User: How does this starting antibody Fv sit on its target, a DUF1653 domain-containing protein?

Starting design: VH: QVQLVQSGAEVKKPGASVKVSCKASGYTFTKHPMHWVRQAPGQGLEWMGRIRPHNGDTKYAPRLQDRVTMTRDTSTSTVYMELSSLRSEDTAVYYCARLKHSSLDYWGQGTTVTVSS VL: DVVMTQSPLSLPVTLGQPASISCKSSQSLVNPDDEDYLNWFQQRPGQSPRRLIYEGVLYSSGVPDRFSGSGSGTDFTLKISRVEAEDVGVYYCMQSFQLPFTFGQGTRLEIK

Target: MTKDKHKININKKYKHFKGNEYLVLHLAKHSETEEDLVVYQALYGEKGIWVRPLSMFTEQVEVNGEIVSRFKEIED

Co-folded model of the target and the binder:
């Protein structure tokens, strides 16, 4: 199981590598594929609620030669 | 070690059909849609459609919708693209490509289809 | 359909010099949660396309750091800081914001 590698904390704020902030609301599963999904809300603009795969939410990405988290947990 | 291995080159006459296979390995086949893209000689890339392997759901480019059919066999991790009523304009290299997180991250080696009289 | 326009279509470059390729879309490719659905591919002569950049700025595995993507919304740029002989080929942008996926016309990079 990869559960520990993809840990997120519900009801915590996360910062996207482009700078905008989000609140993680829930973990869910896709009903057909059983893929783990993160439900999160933008803390800017229209405050939209979004869903994406847990593996994508928690992944490391490379931007201009630097490895950063796609979303990084932050304190309020 | 994601690999997408396609079937060999085909030569067809106008009006015939061609069926190209794409065998996937190195990942969970049913978790990622497979897309098909073609490239006529000396031309750019044209998206043809995609299939979701877990349920067989398809979407096709409107220009090809009447002539293209995509299918899959989950037991062999293989996707098929069939193009019917072939014309000389269908001469191209045909690629399968895996969708992961809204991007085409791995491509097959390509299958040349030549349509000539 | 989203129209993708690349410039230049032909790009002769001296070895070791920088290169820059523009891609413009007919509509914004950024979704409301701030990610751009713009991809860059390299196609070396006789080969399949290879993804270089996704989401406008993210590197694919194994891509040299002399490549970089920038831009957002409708205007995107691929840069090569120092062109090498192995960079010869055709470069394509592609939007994956909505179906059908659409490609730019391609930019042929050549060593002059």
């Amino acid at each position: 199981m990869t559960k520990d590698k993809h840990k997120i904390n519900i009801n915590k704020k996360y910062k996207h590598f482009k700078g905008n902030e989000y609140l993680v609301l829930h973990l869910a599963k896709h009903s057909e594929t059983e893929e783990d999904l993160v439900v999160y809300q933008a803390l800017y603009g229209e405050k939209g609620i979004w869903v994406r795969p847990l593996s994508m939410f928690t992944e490391q990405v490379e931007v201009n030669g630097e490895i950063v988290s796609r979303f990084k947990e932050i304190e309020d | 070690q994601v690999q997408l291995v396609q079937s060999g080159a085909e030569v067809k006459k106008p009006g015939a059909s061609v069926k190209v296979s794409c065998k996937a390995s190195g990942y969970t086949f049913t978790k990622h849609p497979m897309h098909w893209v073609r490239q006529a000689p000396g031309q750019g890339l044209e998206w043809m459609g995609r299939i979701r392997p877990h349920n067989g759901d398809t979407k096709y480019a409107p220009r090809l919708q009447d002539r293209v059919t995509m299918t899959r066999d989950t037991s062999t991790s293989t996707v098929y693209m069939e193009l019917s009523s072939l014309r000389s304009e269908d001469t191209a290299v045909y690629y399968c490509a895996r969708l992961k997180h809204s991007s085409l991250d791995y491509w097959g080696q390509g299958t040349t289809v030549t349509v000539s009289s | 359909d989203v129209v993708m326009t690349q410039s230049p279509l032909s790009l002769p470059v001296t070895l070791g010099q920088p290169a820059s390729i523009s891609c413009k879309s007919s509509q914004s490719l950024v979704n409301p949660d701030d990610e751009d659905y713009l991809n860059w591919f390299q196609q070396r002569p006789g080969q399949s396309p290879r993804r270089l950049i996704y989401e406008g700025v993210l590197y694919s595995s194994g891509v040299p750091d002399r490549f970089s993507g920038s831009g957002s919304g409708t205007d995107f740029t691929l840069k090569i800081s120092r062109v090498e002989a192995e960079d010869v080929g055709v470069y394509y942008c592609m939007q994956s914001f909505q179906l059908p996926f659409t490609f730019g016309q391609g930019t042929r990079l050549e060593i002059k």

Expert: Mostly through its light chain. H: and L: mark the binder's heavy and light chains, target residues have no prefix, and numbering is sequential along each chain. All structures and binding outcomes here are computed, not measured.

In CDR-L1, L:P32 and L:D33 lie against W50, while L:E35 forms salt bridges with R52 and R70. In CDR-L2, L:E55 also pairs with R70, L:V57 and L:L58 rest on F17, and L:Y59 runs alongside E62. On the heavy chain, H:H54 meets E32 and T33, and H:H101 touches M56.

User: What does L:D33L+L:E55Q do?

Expert: It scores far below the start, which remains the parent sequence. L:D33 pairs with R52 and hydrogen-bonds to Y22 and Y40, and L:E55 pairs with R70. Removing both charges may cost attraction to these arginines, but the variant cannot be placed reliably, and neither edit can be singled out.

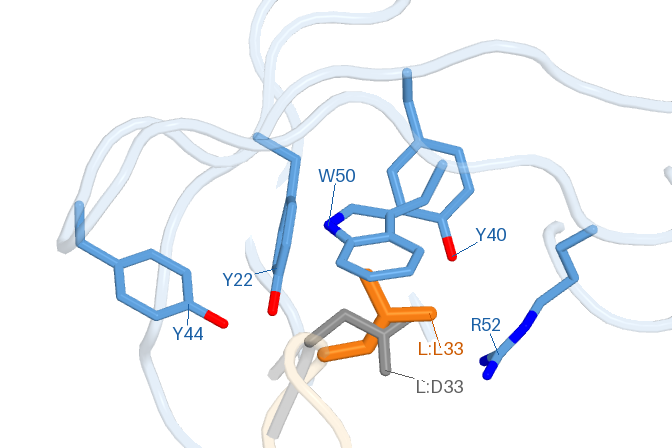
L:D33L, with the old side chain gray, the new one orange, and target residues Y22, Y40, W50 and R52 blue. In every panel, a dashed line is a polar contact in that particular model; the discussion ignores those that don't recur across predictions.

User: And L:D33H+L:V57E?

Expert: Predicted affinity is much higher, and this becomes the parent sequence. L:H33 gives up the R52 salt bridge but nestles among Y22, Y40, W50 and F71, still hydrogen-bonding to Y40. L:E57 trades valine's contact with F17 for one with V63 and a salt bridge to K18, which L:D36 relinquishes. A ring plausibly suits the aromatic pocket, and an acid the lysine, though their shares are unknown.

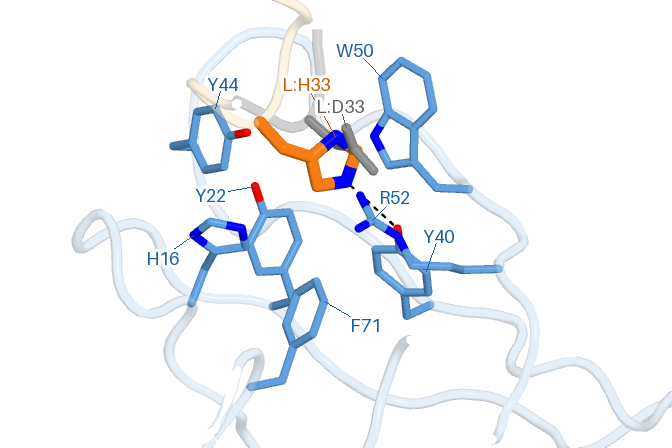
L:D33H among target residues Y22, Y40, W50, R52 and F71.

User: What about H:H54Q?

Expert: The modelled interaction gets weaker. In CDR-H2, histidine hydrogen-bonds to E32 and leans on E32 and T33, whereas glutamine makes no lasting contact, perhaps because it is more flexible.

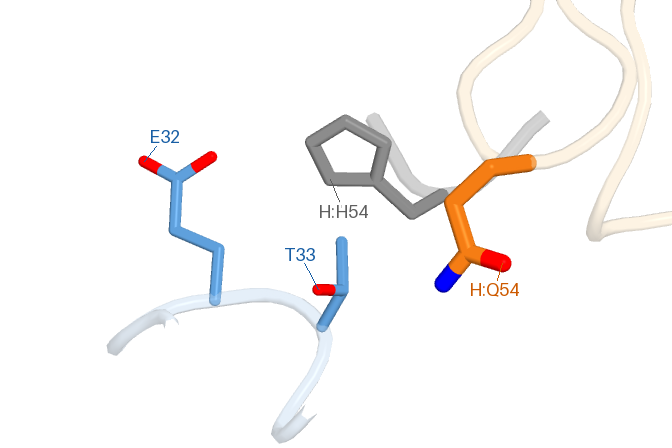
H:H54Q beside target residues E32 and T33.

User: How does L:D34G fare?

Expert: It comes out ahead in the prediction and is carried forward. Aspartate touches K18 and makes a backbone hydrogen bond with it, while glycine only grazes it. The contacts don't explain the gain; glycine may let the loop bend more comfortably.

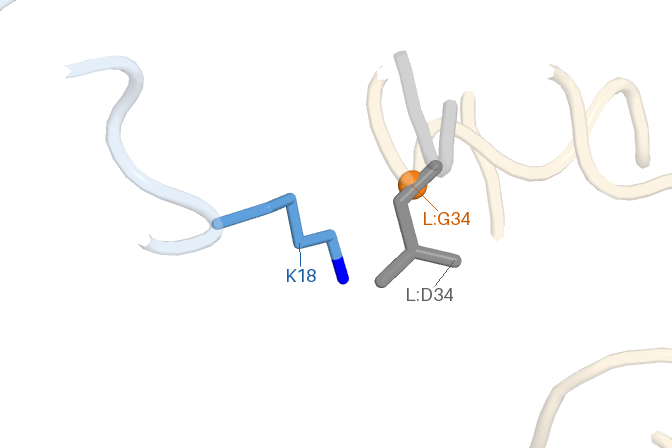
L:D34G beside target residue K18.

User: What happens with L:G34D+L:Y59R?

Expert: Predicted binding is sharply reduced. L:D34 hydrogen-bonds to K18 and N20, and L:R59 adds a salt bridge to its backbone bond with E62. However, L:H33 loses touch with H16 and F71. Undoing the glycine probably contributes, and the extra polar contacts do not make up the loss.

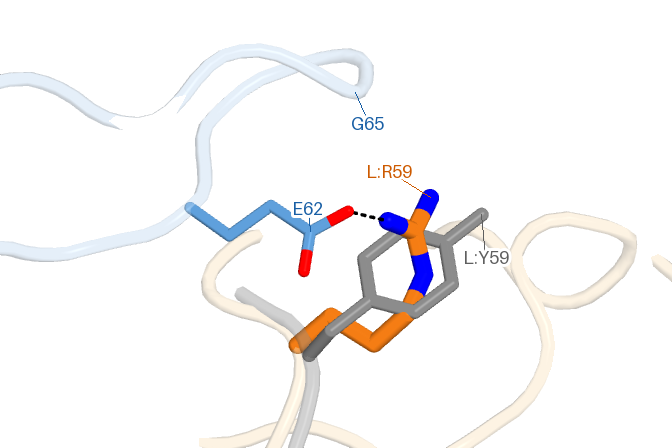
L:Y59R with target residues E62 and G65.

User: And L:E35H?

Expert: It falls far behind in the prediction. Glutamate hydrogen-bonds to H16 and bridges R52 and R70. The variant has no dependable pose, likely because a mostly neutral histidine cannot satisfy two arginines.

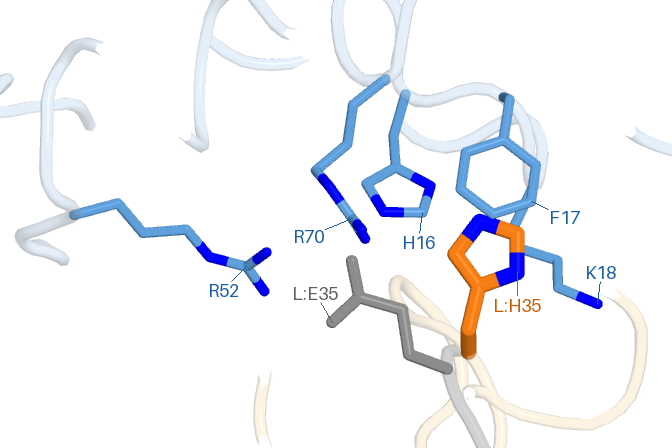
L:E35H laid onto the parent sequence's pose, near target residues H16, R52 and R70.

User: What does L:L58H+L:Y59M give?

Expert: Much lower predicted affinity. L:H58 still touches F17 and V61, and L:M59 keeps the backbone bond to E62, so the contacts offer little explanation. Polar histidine may suit that greasy patch less than leucine, or the tyrosine ring may matter.

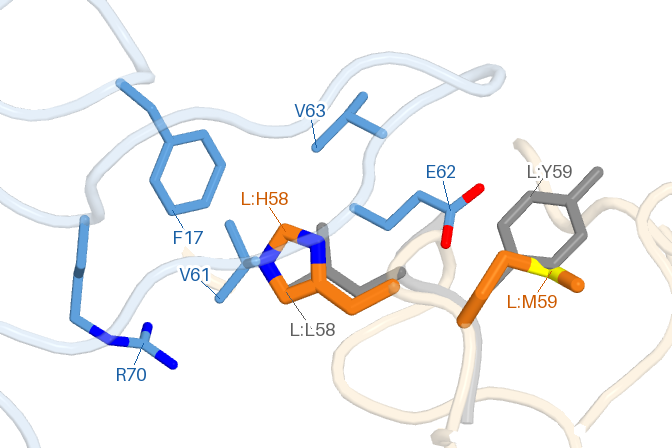
L:L58H+L:Y59M near target residues F17, V61 and E62.

User: How about L:H33Y?

Expert: It scores far below the parent sequence. Histidine fits among H16, Y22, Y40, W50 and F71 and hydrogen-bonds to Y40. With tyrosine the binding arrangement is uncertain; the larger ring may overfill the pocket.

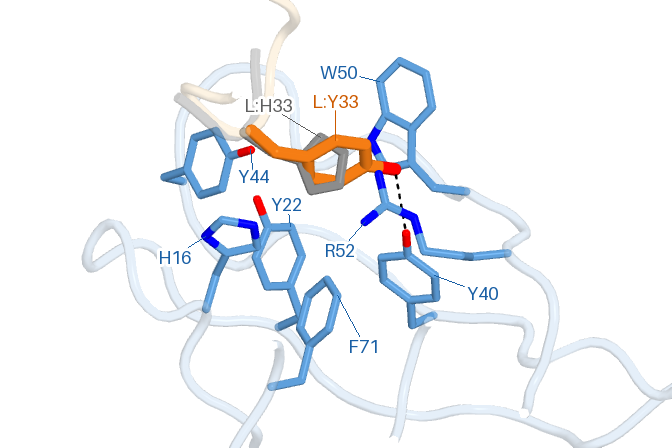
L:H33Y among target residues H16, Y22, Y40, W50 and F71.

User: What about H:H101Y+H:S102T?

Expert: Predicted binding is improved, and both edits join the parent sequence. Where histidine in CDR-H3 touches only M56, H:Y101 spreads over P53, M56 and E59 and hydrogen-bonds to S55. H:T102 brushes M56, where serine has no stable contact. The broader ring is the likelier contributor, though the edits arrive together.

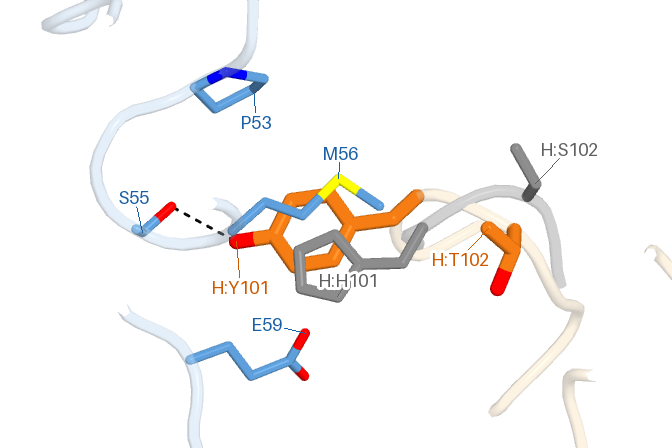
H:H101Y+H:S102T beside target residues P53, S55, M56 and E59.

User: And L:N31M+L:G34S?

Expert: The modelled interaction gets much weaker. L:M31 loses asparagine's faint contact with R52, and L:S34 rests against H16. L:H33 gains backbone bonds but loses its Y40 hydrogen bond and its contacts with H16 and F71, suggesting that the loop shifts in the pocket.

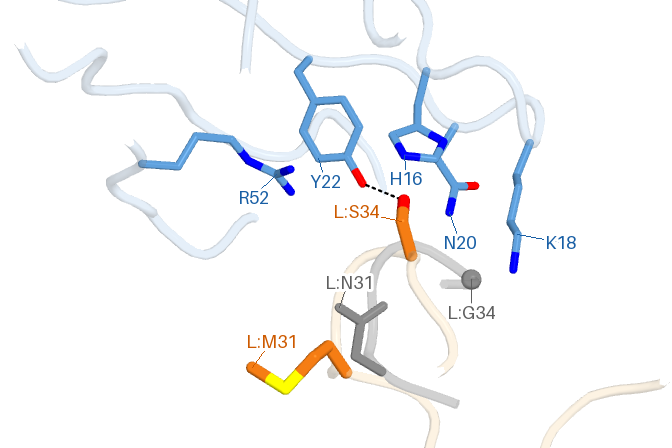
L:N31M+L:G34S near target residues H16, K18 and R52.

User: How does L:P32F+L:E57W do?

Expert: It comes out far behind in the prediction. L:F32 keeps proline's contacts with Y44 and W50. L:W57 touches V63 but forfeits the K18 salt bridge, and H:Y101 slips off P53. The lost charge pair or the loss of proline's rigidity could be responsible.

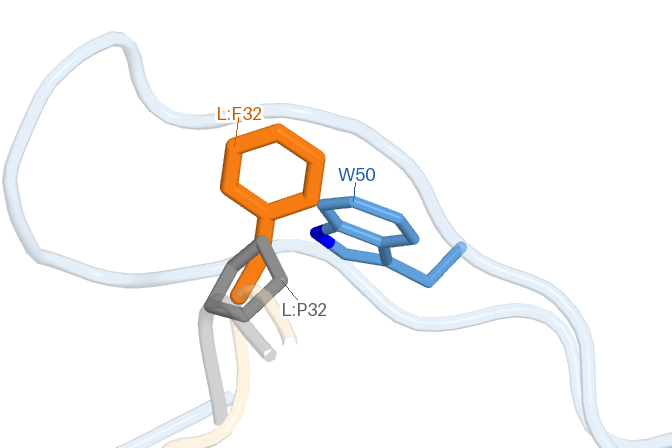
L:P32F beside target residue W50.

User: What about L:P32W+L:G34W?

Expert: Predicted affinity is far lower. L:W32 has the same partners as proline, and L:W34 reaches K18, N20 and Y44, well beyond glycine's range. The contacts alone don't account for the drop; two bulky rings may strain the loop.

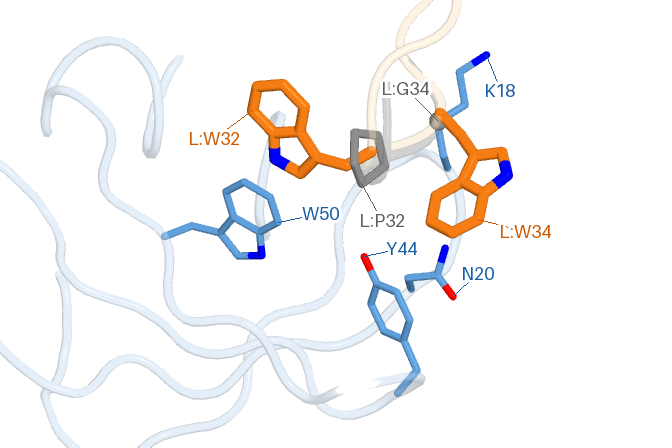
L:P32W+L:G34W with target residues K18, N20, Y44 and W50.

User: And L:E35R+L:Y54A?

Expert: Predicted binding is greatly reduced, and no reliable pose emerges. Arginine puts a positive charge where glutamate pairs with R52 and R70, so repulsion is likely. Alanine also removes a framework tyrosine that skims E59, V61 and R70.

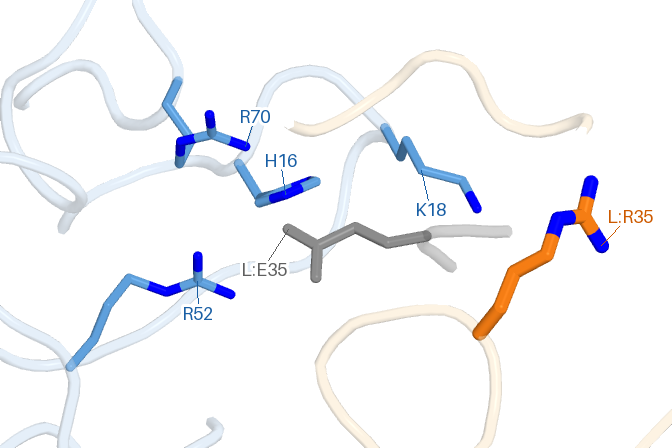
L:E35R near target residues H16, K18, R52 and R70.

User: What does H:Y101S+H:T102I do?

Expert: It scores below the parent sequence. H:S101 retains only M56, losing P53, S55 and E59, and H:I102 lacks threonine's light touch on M56. This fits the idea that the surface favors a broad ring.

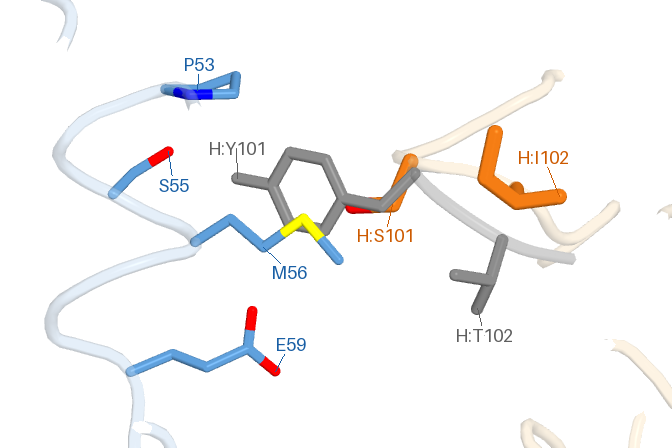
H:Y101S+H:T102I beside target residues P53, S55, M56 and E59.

User: How about L:G34A+L:L58Y?

Expert: The modelled interaction gets far weaker. The variant's placement is too uncertain to read contacts from. Alanine may restrict the bend glycine allows near K18, or tyrosine may crowd leucine's place on F17 and V61.

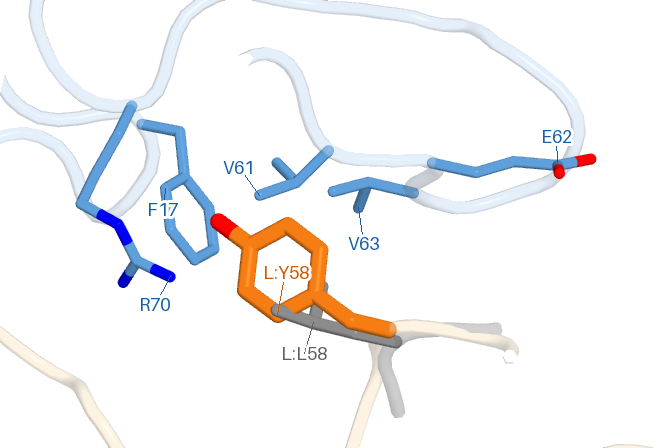
L:L58Y laid onto the parent sequence's pose, near target residues F17, V61 and V63.

User: And H:H54N+H:Y101F?

Expert: Predicted binding is essentially unchanged, so the parent sequence stays. H:N54 loses the E32 hydrogen bond and only grazes T33. H:F101 covers the same residues as tyrosine without hydrogen-bonding to S55. The hydroxyl seems dispensable, unless the two edits offset each other.

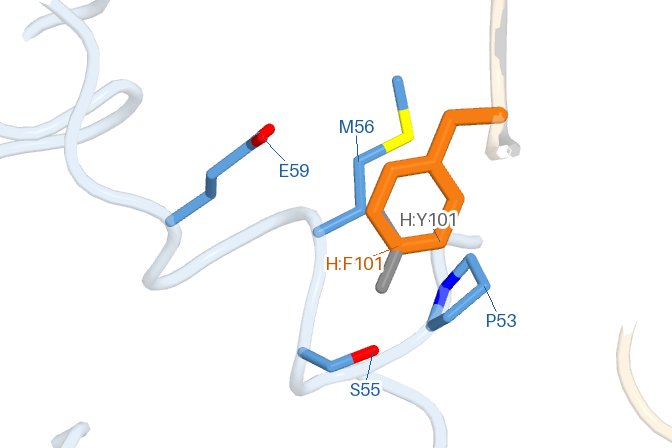
H:Y101F beside target residues P53, S55, M56 and E59.

User: Which design ranks highest overall?

Expert: The one carrying H:H101Y+H:S102T+L:D33H+L:D34G+L:V57E. It scores far above the start, with a confidently predicted interface.

Its sequence: VH: QVQLVQSGAEVKKPGASVKVSCKASGYTFTKHPMHWVRQAPGQGLEWMGRIRPHNGDTKYAPRLQDRVTMTRDTSTSTVYMELSSLRSEDTAVYYCARLKYTSLDYWGQGTTVTVSS VL: DVVMTQSPLSLPVTLGQPASISCKSSQSLVNPHGEDYLNWFQQRPGQSPRRLIYEGELYSSGVPDRFSGSGSGTDFTLKISRVEAEDVGVYYCMQSFQLPFTFGQGTRLEIK

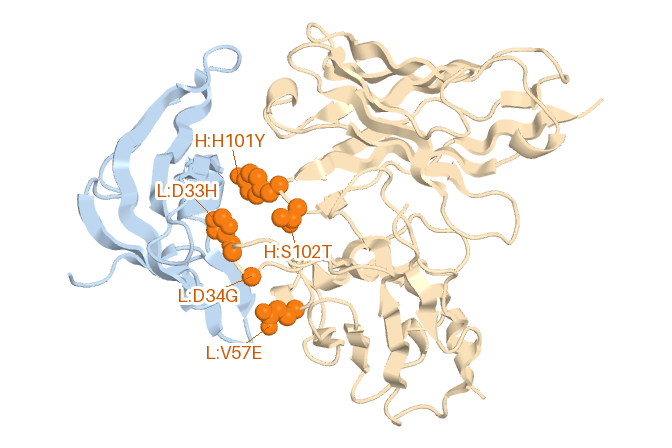
The whole final complex, with the target pale blue, the binder pale orange, and side chains that differ from the start as orange spheres.

User: What does this target want from a binder?

Expert: The predictions favor acids facing its basic residues: most clearly L:E35 at R52 and R70, and, judging from paired edits, L:E55 at R70 and L:E57 at K18. They favor compact L:H33 in the aromatic pocket, flanked by L:P32 and L:G34, and nonpolar L:L58 on F17 and V61, with L:Y59 alongside E62. On the heavy chain, they favor an aromatic ring at H:101 over P53 and M56, and histidine over glutamine at H:54.

They argue against histidine or arginine at L:35, tyrosine at L:33, and replacing glycine at L:34, although only aspartate is compared there in isolation. Added contacts do not by themselves raise predicted affinity, especially when L:H33 loses its fit.